# Mutating an antibody Fv against an Aminobacterium cofactor biosynthesis protein

The target was a dinitrogenase iron-molybdenum cofactor biosynthesis protein from Aminobacterium, or possibly one domain of it. The site comprised its C-terminal helix, a neighboring strand and nearby loops.

Target sequence: MRIAAAVNEPSLTSSIAERFARAPYFVILDEEGTLLETIQNPLLEQGHGAGGAAARLLSKYNIDIVIVPHVGPNAENALKLAGIKYIKAEGLTLKEALIRVKELS

Starting Fv: VH: QVQLQQSGAELAKPGASVNLSCKASGYTSTSYLIHWVKQRPGQGLEWIGYIDMQFGIASYNQQFKDKATLTADKSSSTAYMQLSRLTYEDSSVYYCARYIYVLSRNGTITVVWGTGTTVTVSS VL: DVLMTQIPLSLPVSLGDQASISCRSSQNLDENDGYNYLEWYLQKPGQSPKLLIYKVSNRASGVPDRFSGSGSGTDFTLKISRVEAEDLGVYYCFQRLLGLATFGSGTKLEIK

Here is the predicted structure of the unmutated complex.
């Protein structure tokens, strides 16, 4: 299982970013919480449609589940088309969000 | 094969505390949740909460927040539940349970349950 | 927070009958944007509960195909197409809505 998360810092102690498409980093983890990849978000300066673009970016990484603070209609639709499930984790740490993934698995 | 071994029956007086244990065997990963469930004699199931075995972080049913304390020892693969300030209403069977994902691609799940620990509160 | 109501509380049947058990939640369980973690459990006398159905309609490993689950929103149903002796016991619905979990009140499936 490959888990992506929108985070403020590329570490397990990070908070979940306030906005999916504006997250400074995306991290990819396994279900054990091992950091597999770190992506410095290339979309920070993008205007409208950033949520869909972020979903499309993540589709290249074979993601099963993405941890986001919340999701708008465009991002939700793009994630569904990519076959990526999502979990809302606004206000959580990455550890707390990973527990939510285990809860729902 | 995953099994959950629960500690033996407890007899306690009102106002006391008891510690229940749930030891996982037959699997090497520590990245899972242990759920705890209460069942009073002749009554239905009540969800108490879960604990994450890797991070030691618990989540509680609000009704049990001041009654139960969940902890984990990942080195021994053992989850613990302390029940405090016991009353007669705490006399129950207490189960631990764990979800297991059987197939990753076409994913089916099952749940492994312990056999339960009976707690009896009497004067 | 989420209340789960089961109907009926007791369901007498003859072996071979179809059985139907309803579960109603006080909140819409589809609020996870299409992720619905409604489950059904069977507890036989003197045993621990056993998972039958997860995510509304998926059978757990080893569960016979005579068991089926359906529903959405607040209303969910478990059906047994042909009741066998091994199916007798108490059935519980269970919801796992993002850090909150609740069992239904239970339905006893028993012989007439």
């Amino acid at each position: 299982m490959r888990i992506a998360a929108a985070v403020n810092e590329p570490s397990l102690t990070s908070s979940i970013a306030e906005r999916f498409a504006r997250a400074p980093y995306f991290v990819i983890l396994d279900e054990e919480g091992t950091l597999l990849e770190t992506i410095q978000n290339p979309l920070l300066e993008q205007g409208h449609g950033a949520g869909g673009a972020a979903a499309r970016l993540l589709s290249k990484y074979n993601i099963d589940i993405v941890i986001v603070p919340h999701v708008g209609p465009n991002a939700e639709n793009a994630l569904k088309l990519a076959g990526i499930k999502y979990i809302k984790a606004e206000g959580l740490t990455l550890k707390e969000a990973l527990i939510r993934v285990k809860e729902l698995s | 094969q995953v099994q959950l071994q629960q500690s033996g029956a407890e007899l306690a007086k009102p106002g006391a505390s008891v510690n229940l244990s749930c030891k996982a065997s037959g699997y090497t990963s520590t990245s899972y949740l242990i759920h705890w469930v209460k069942q009073r004699p002749g009554q239905g199931l009540e969800w108490i909460g879960y604990i994450d075995m890797q991070f030691g972080i618990a989540s509680y049913n609000q009704q049990f927040k001041d009654k139960a304390t969940l902890t984990a020892d990942k080195s021994s693969s053992t989850a613990y539940m302390q029940l405090s300030r016991l009353t007669y209403e705490d006399s129950s069977v207490y189960y631990c349970a764990r979800y297991i994902y059987v197939l990753s691609r076409n994913g089916t799940i099952t749940v492994v349950w312990g056999t339960g620990t009976t707690v009896t509160v009497s004067s | 927070d989420v209340l789960m109501t089961q109907i009926p509380l007791s369901l007498p049947v003859s072996l071979g009958d179809q059985a139907s058990i309803s579960c109603r939640s006080s909140q819409n369980l589809d609020e996870n944007d299409g992720y619905n973690y409604l489950e059904w459990y069977l507890q036989k006398p003197g045993q621990s509960p056993k998972l039958l159905i997860y995510k509304v309609s998926n059978r757990a490993s080893g569960v016979p195909d005579r068991f089926s689950g359906s529903g959405s929103g607040t209303d969910f149903t478990l059906k047994i197409s042909r009741v066998e002796a091994e199916d007798l016991g108490v059935y519980y619905c269970f919801q796992r809505l993002l850090g909150l979990a609740t069992f239904g009140s239970g339905t006893k499936l028993e012989i007439k």

All structures and outcomes here were predicted by a model, and none came from experiment. Numbering is sequential along each chain. Binder residues carry VH or VL, and the reference is the best design up to that point.

## VH S31V, F55L and I57V

VH S31 touched target E32 and hydrogen-bonded to K102 and the E31 backbone. VH F55 lay against target K95, L98 and I99, and VH I57 against I99. With all three mutations present, the predicted hold on the target loosened greatly. No reliable pose emerged. Lost hydrogen bonds or reduced helix coverage could have been responsible, but the effects could not be separated.

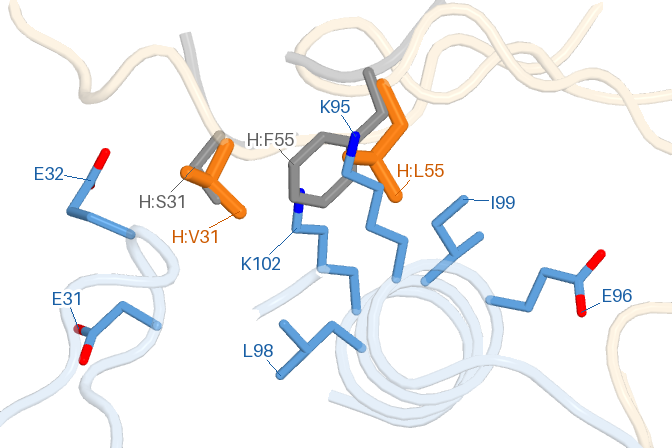
VH S31V and F55L overlaid on the earlier pose near target E32, I99 and K102, with old side chains gray, new ones orange and target residues blue. The close-ups each come from a single predicted structure, whose polar contacts are dashed; some don't hold up in repeat predictions, and the text doesn't count them.

## VL Y37W

VL Y37 rested against target L104 and hydrogen-bonded to its backbone. With tryptophan in place, predicted binding fell. The complex could not be modelled with confidence, but the larger ring lacks tyrosine's hydroxyl and probably could not reproduce that bond at the helix end.

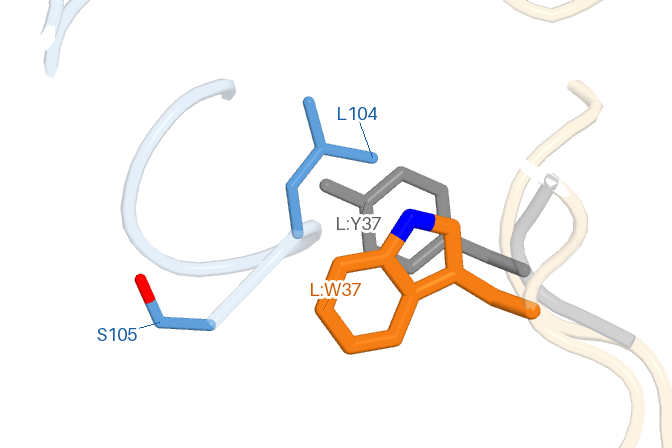
VL Y37W beside target L104 and S105.

## VH Q54L

VH Q54 hydrogen-bonded to target K102 and the E32 backbone. It was changed to leucine, and the computed outcome was a steep decline in binding. The new contacts were uncertain. Leucine is similar in size but has no polar group, which suggested that the amide's link between loop and helix mattered.

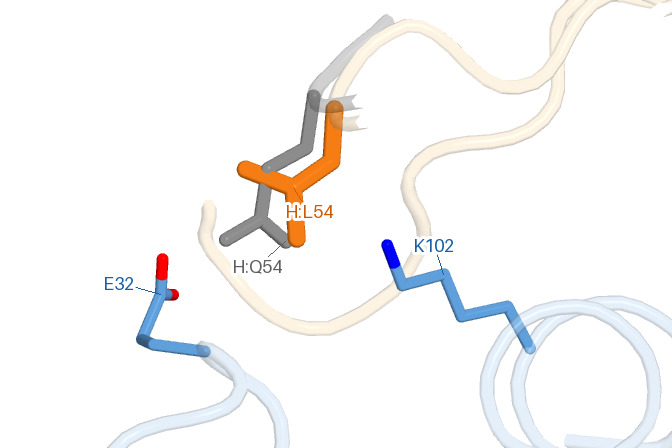
VH Q54L overlaid on the earlier pose, with target E32 and K102.

## VH D52I

VH D52 formed a salt bridge with target K102 and touched I99. As for isoleucine here, the binder ended up with far worse predicted binding and no dependable pose. Removing the carboxylate probably left the lysine without a counter-charge, a cost that extra hydrophobic surface could not repay.

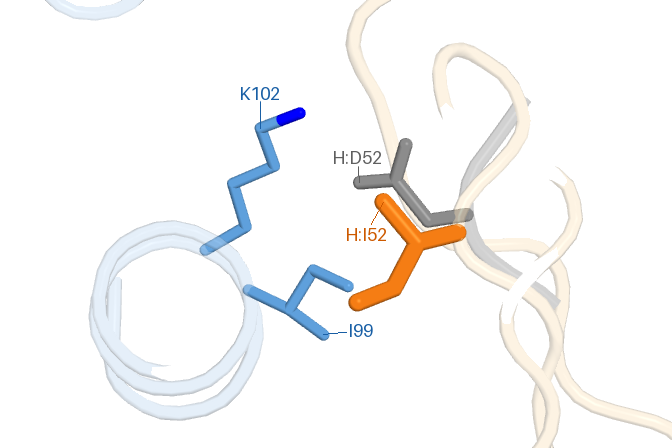
VH D52I overlaid on the earlier pose, with target I99 and K102.

## VL L97G

VL L97, in CDR-L3, had no consistent contact with the target. The L97G variant gained predicted affinity and replaced the starting design as the reference.

The glycine only grazed target L104, but other contacts shifted. VL E31 now met target L104, and VL R96 hydrogen-bonded to the target S105 backbone, while VL G99 lost its backbone bond to target E103. Glycine's small size and flexibility may have let the light-chain loops settle around the target's C-terminus.

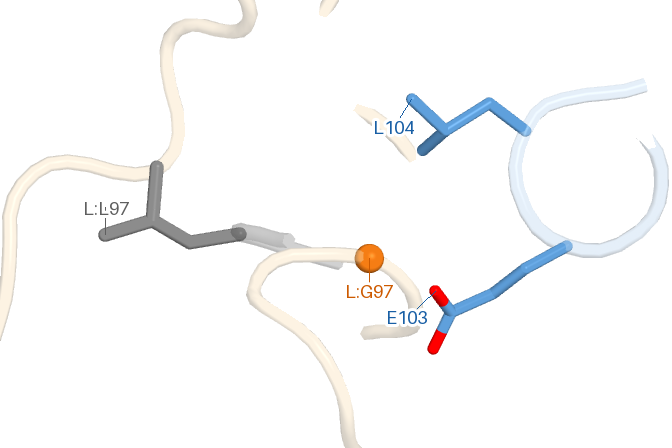
VL L97G near target E103 and L104.

## VL R96I

VL R96 hydrogen-bonded to the backbone of target E103 and S105. Grafting R96I onto the reference greatly loosened its modelled grip, and its placement became uncertain. The C-terminal end of a helix exposes carbonyls and favors positive charge, so isoleucine probably failed to supply the cationic donor that suited this spot.

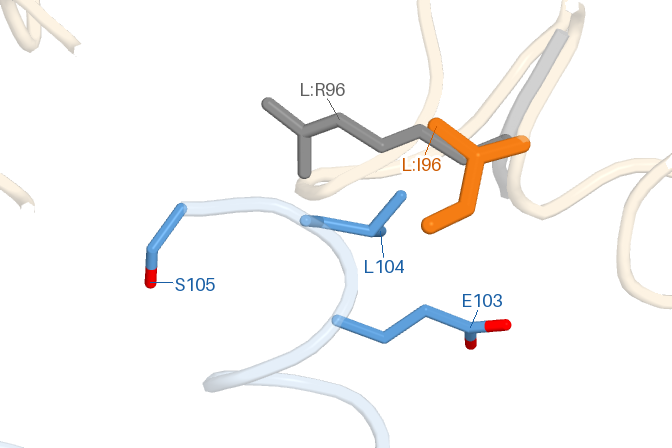
VL R96I overlaid on the earlier pose, with target E103, L104 and S105.

## VH S104N with VL E31Q and G97E

VH S104 had no stable contact, VL E31 lay against target L104, and VL G97 brushed the same leucine. Once these mutations were present, the predicted hold loosened.

VH N104 still made no lasting contact, VL Q31 only skimmed target K88, and VL E97 grazed target R100 and L104. VH Y50 gained a hydrogen bond to target E103 and VL Y35 met target K85, without offsetting the decline. Losing the glycine or the packing on target L104 were plausible causes, though neither was isolated.

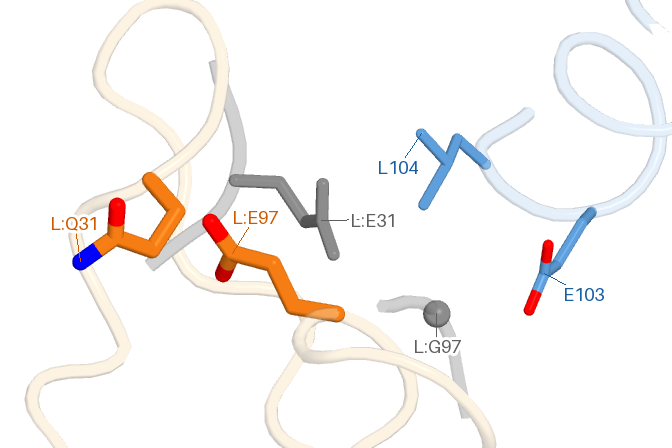
VL G97E and E31Q near target E103 and L104.

## VH I57T

VH I57 sat against target I99. With threonine in place, predicted binding fell sharply. No trustworthy pose was available, but a shorter, more polar side chain probably covered this hydrophobic part of the helix poorly.

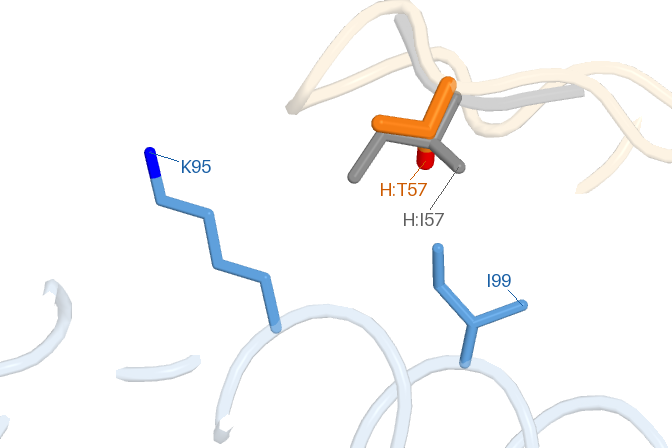
VH I57T overlaid on the earlier pose, with target K95 and I99.

## VH F55L and R105W with VL N32K

In the reference, VH F55 covered target L12, K95, L98 and I99. VL N32 touched target Y86, and VH R105 had no regular partner. All three were changed, and the result was a large decline in computed binding. With no reliable structure, the cause stayed open. VH F55L had again appeared in a much weaker prediction, but again alongside other mutations.

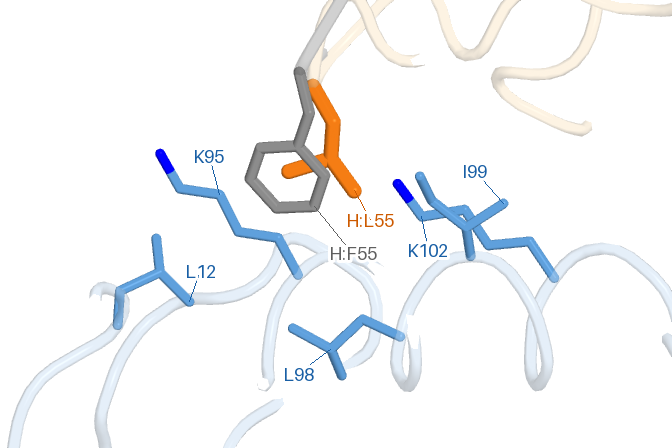
VH F55L overlaid on the earlier pose, with target L12, K95, L98 and I99.

## VH Y50H and I57L with VL N32M

VH Y50 contacted target I99 and E103, VH I57 also met I99, and VL N32 touched target Y86. With this combination, the binder ended up binding far worse in the model, and its contacts could not be assigned. Reshaping the side chains around target I99 may have spoiled the fit, although VL N32M could also have contributed.

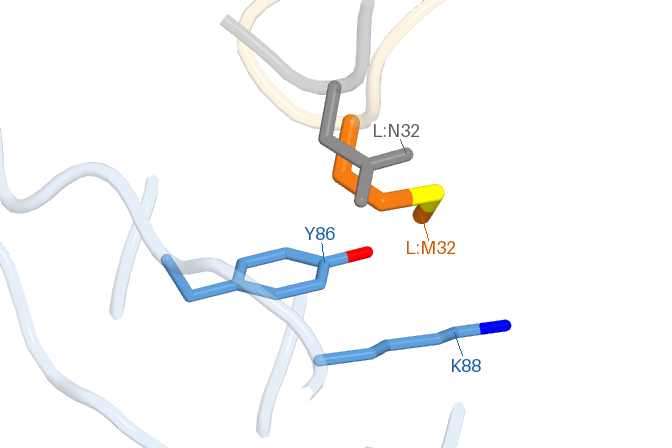
VL N32M near target Y86 and K88.

## VH S31H with VL R96K and L98Q

VH S31 touched target E32 and bonded to K102 and the E31 backbone. VL R96 bonded to the backbone of target E103 and S105, while VL L98 had no persistent contact in the reference. The triple variant gained predicted affinity and became the new reference.

VH H31 stayed against target E32 without serine's hydrogen bonds, and VL K96 retained the bond to the target E103 backbone. VH Y50 and the backbones of VL Q98 and G99 gained bonds to that glutamate. Meanwhile VH S29 lost a bond to target E32, and VL E31 left target L104. The network around target E103 may have outweighed these losses, but no single mutation could be credited.

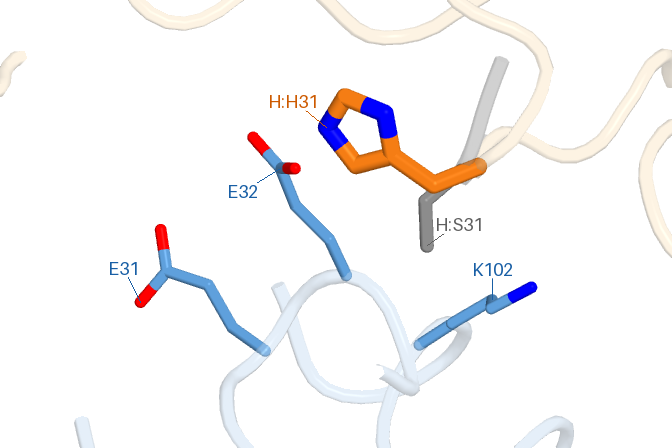
VH S31H beside target E31, E32 and K102.

## VH Y101T

VH Y101, in CDR-H3, leaned on the target's last residue, S105. Grafting Y101T onto the reference improved its predicted grip, and the mutation was carried forward. Threonine made no sustained contact with the target, so the contacts did not explain the gain.

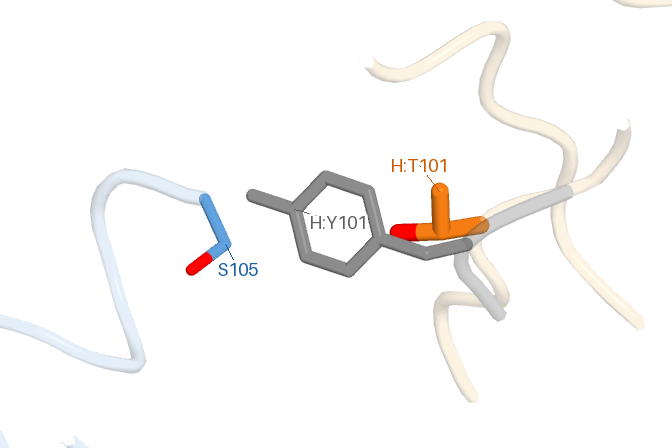
VH Y101T near target S105.

## VH F55A with VL Y37S and K96R

VH F55 covered target L12, K95, L98 and I99. VL Y37 held target L104 through packing and a backbone bond, and VL K96 bonded to the target E103 backbone. With these mutations present, the expected hold loosened greatly, and no convincing pose was found. Arginine had served at VL 96 in earlier references, which made the loss of the aromatic rings the likelier cause.

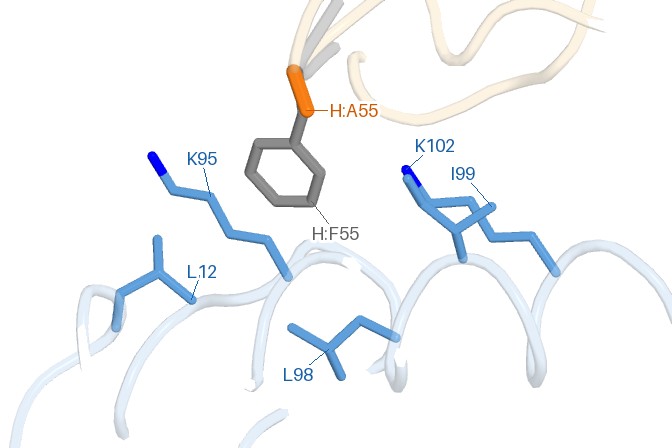
VH F55A overlaid on the earlier pose, with target L12, K95, L98 and I99.

## VL G99R

VL G99 bonded through its backbone to target E103. With arginine in place, predicted binding fell. It only brushed target R100 and E103, and the backbone bonds from VL 98 and 99 disappeared, although VH H31 gained a bond to the target E32 backbone. A bulky side chain probably disturbed the loop shape that presented those backbone groups.

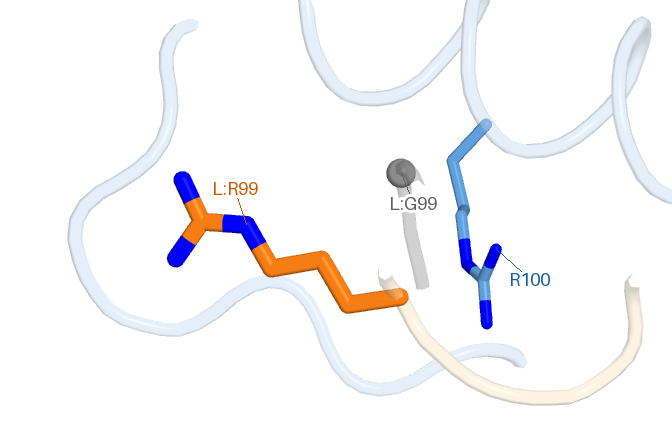
VL G99R near target R100, with the old binder overlaid on the new pose.

## VH L33T

VH L33 lay against target K102 and E103. It was changed to threonine, and the outcome was a decline in predicted binding.

VH T33 still touched target E103 and hydrogen-bonded to it, as VH H35 now did. However, VH Y50 and VL Q98 lost their bonds to that glutamate, VH 33 left target K102, and VH F55 left target L98. The new polar contacts apparently displaced existing ones while costing packing.

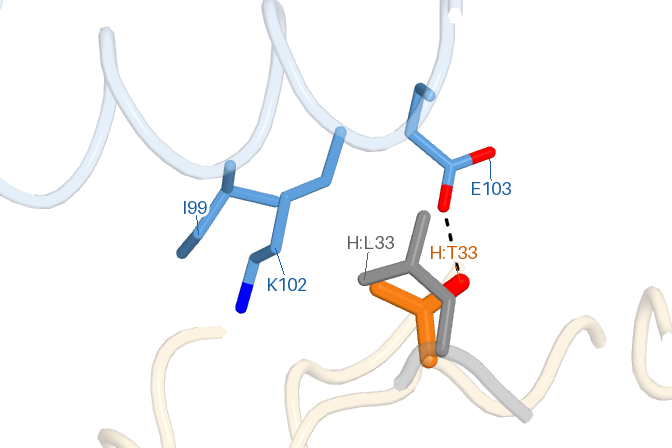
VH L33T beside target I99, K102 and E103.

## The resulting design

The best design was the reference established by VH Y101T, which also carried VH S31H and VL R96K, L97G and L98Q. Its predicted binding was far better than the starting design's, with moderate confidence in the modelled interface.

Final Fv: VH: QVQLQQSGAELAKPGASVNLSCKASGYTSTHYLIHWVKQRPGQGLEWIGYIDMQFGIASYNQQFKDKATLTADKSSSTAYMQLSRLTYEDSSVYYCARYITVLSRNGTITVVWGTGTTVTVSS VL: DVLMTQIPLSLPVSLGDQASISCRSSQNLDENDGYNYLEWYLQKPGQSPKLLIYKVSNRASGVPDRFSGSGSGTDFTLKISRVEAEDLGVYYCFQKGQGLATFGSGTKLEIK

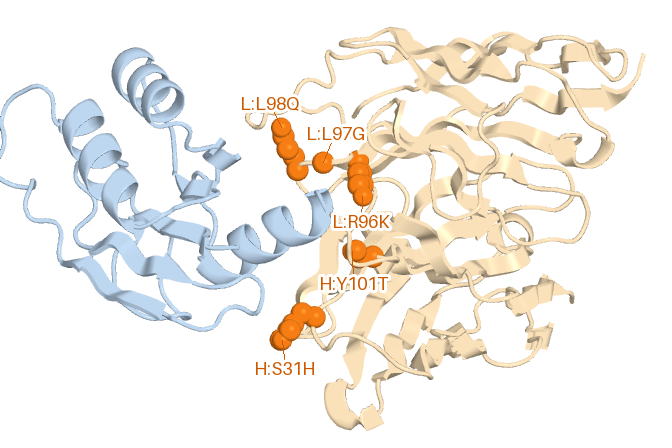
The whole final complex, with the target pale blue, the binder pale orange and side chains that differ from the start as orange spheres.

## What the target wanted

The predictions favored an intact CDR-H2, with an acid at VH 52 and an amide at VH 54 for target K102, and hydrophobic isoleucine at VH 57 for target I99. Single mutations that changed this chemistry were very costly. The aromatic VH Y50 and F55 also appeared worth keeping, though they were changed only in combinations. Leucine was preferred to threonine at VH 33, and tyrosine to tryptophan at VL 37.

At the helix end, the predictions favored lysine or arginine at VL 96 and glycine at VL 97 and 99, with the CDR-L3 backbone free to bond to target E103. The best design also had histidine at VH 31 and glutamine at VL 98, neither tested alone. The isolated gains came from shrinking residues with little or no target contact, VL 97 and VH 101. The models argued against making the polar anchors hydrophobic, thinning the cover over target I99, or adding bulk at VL 99.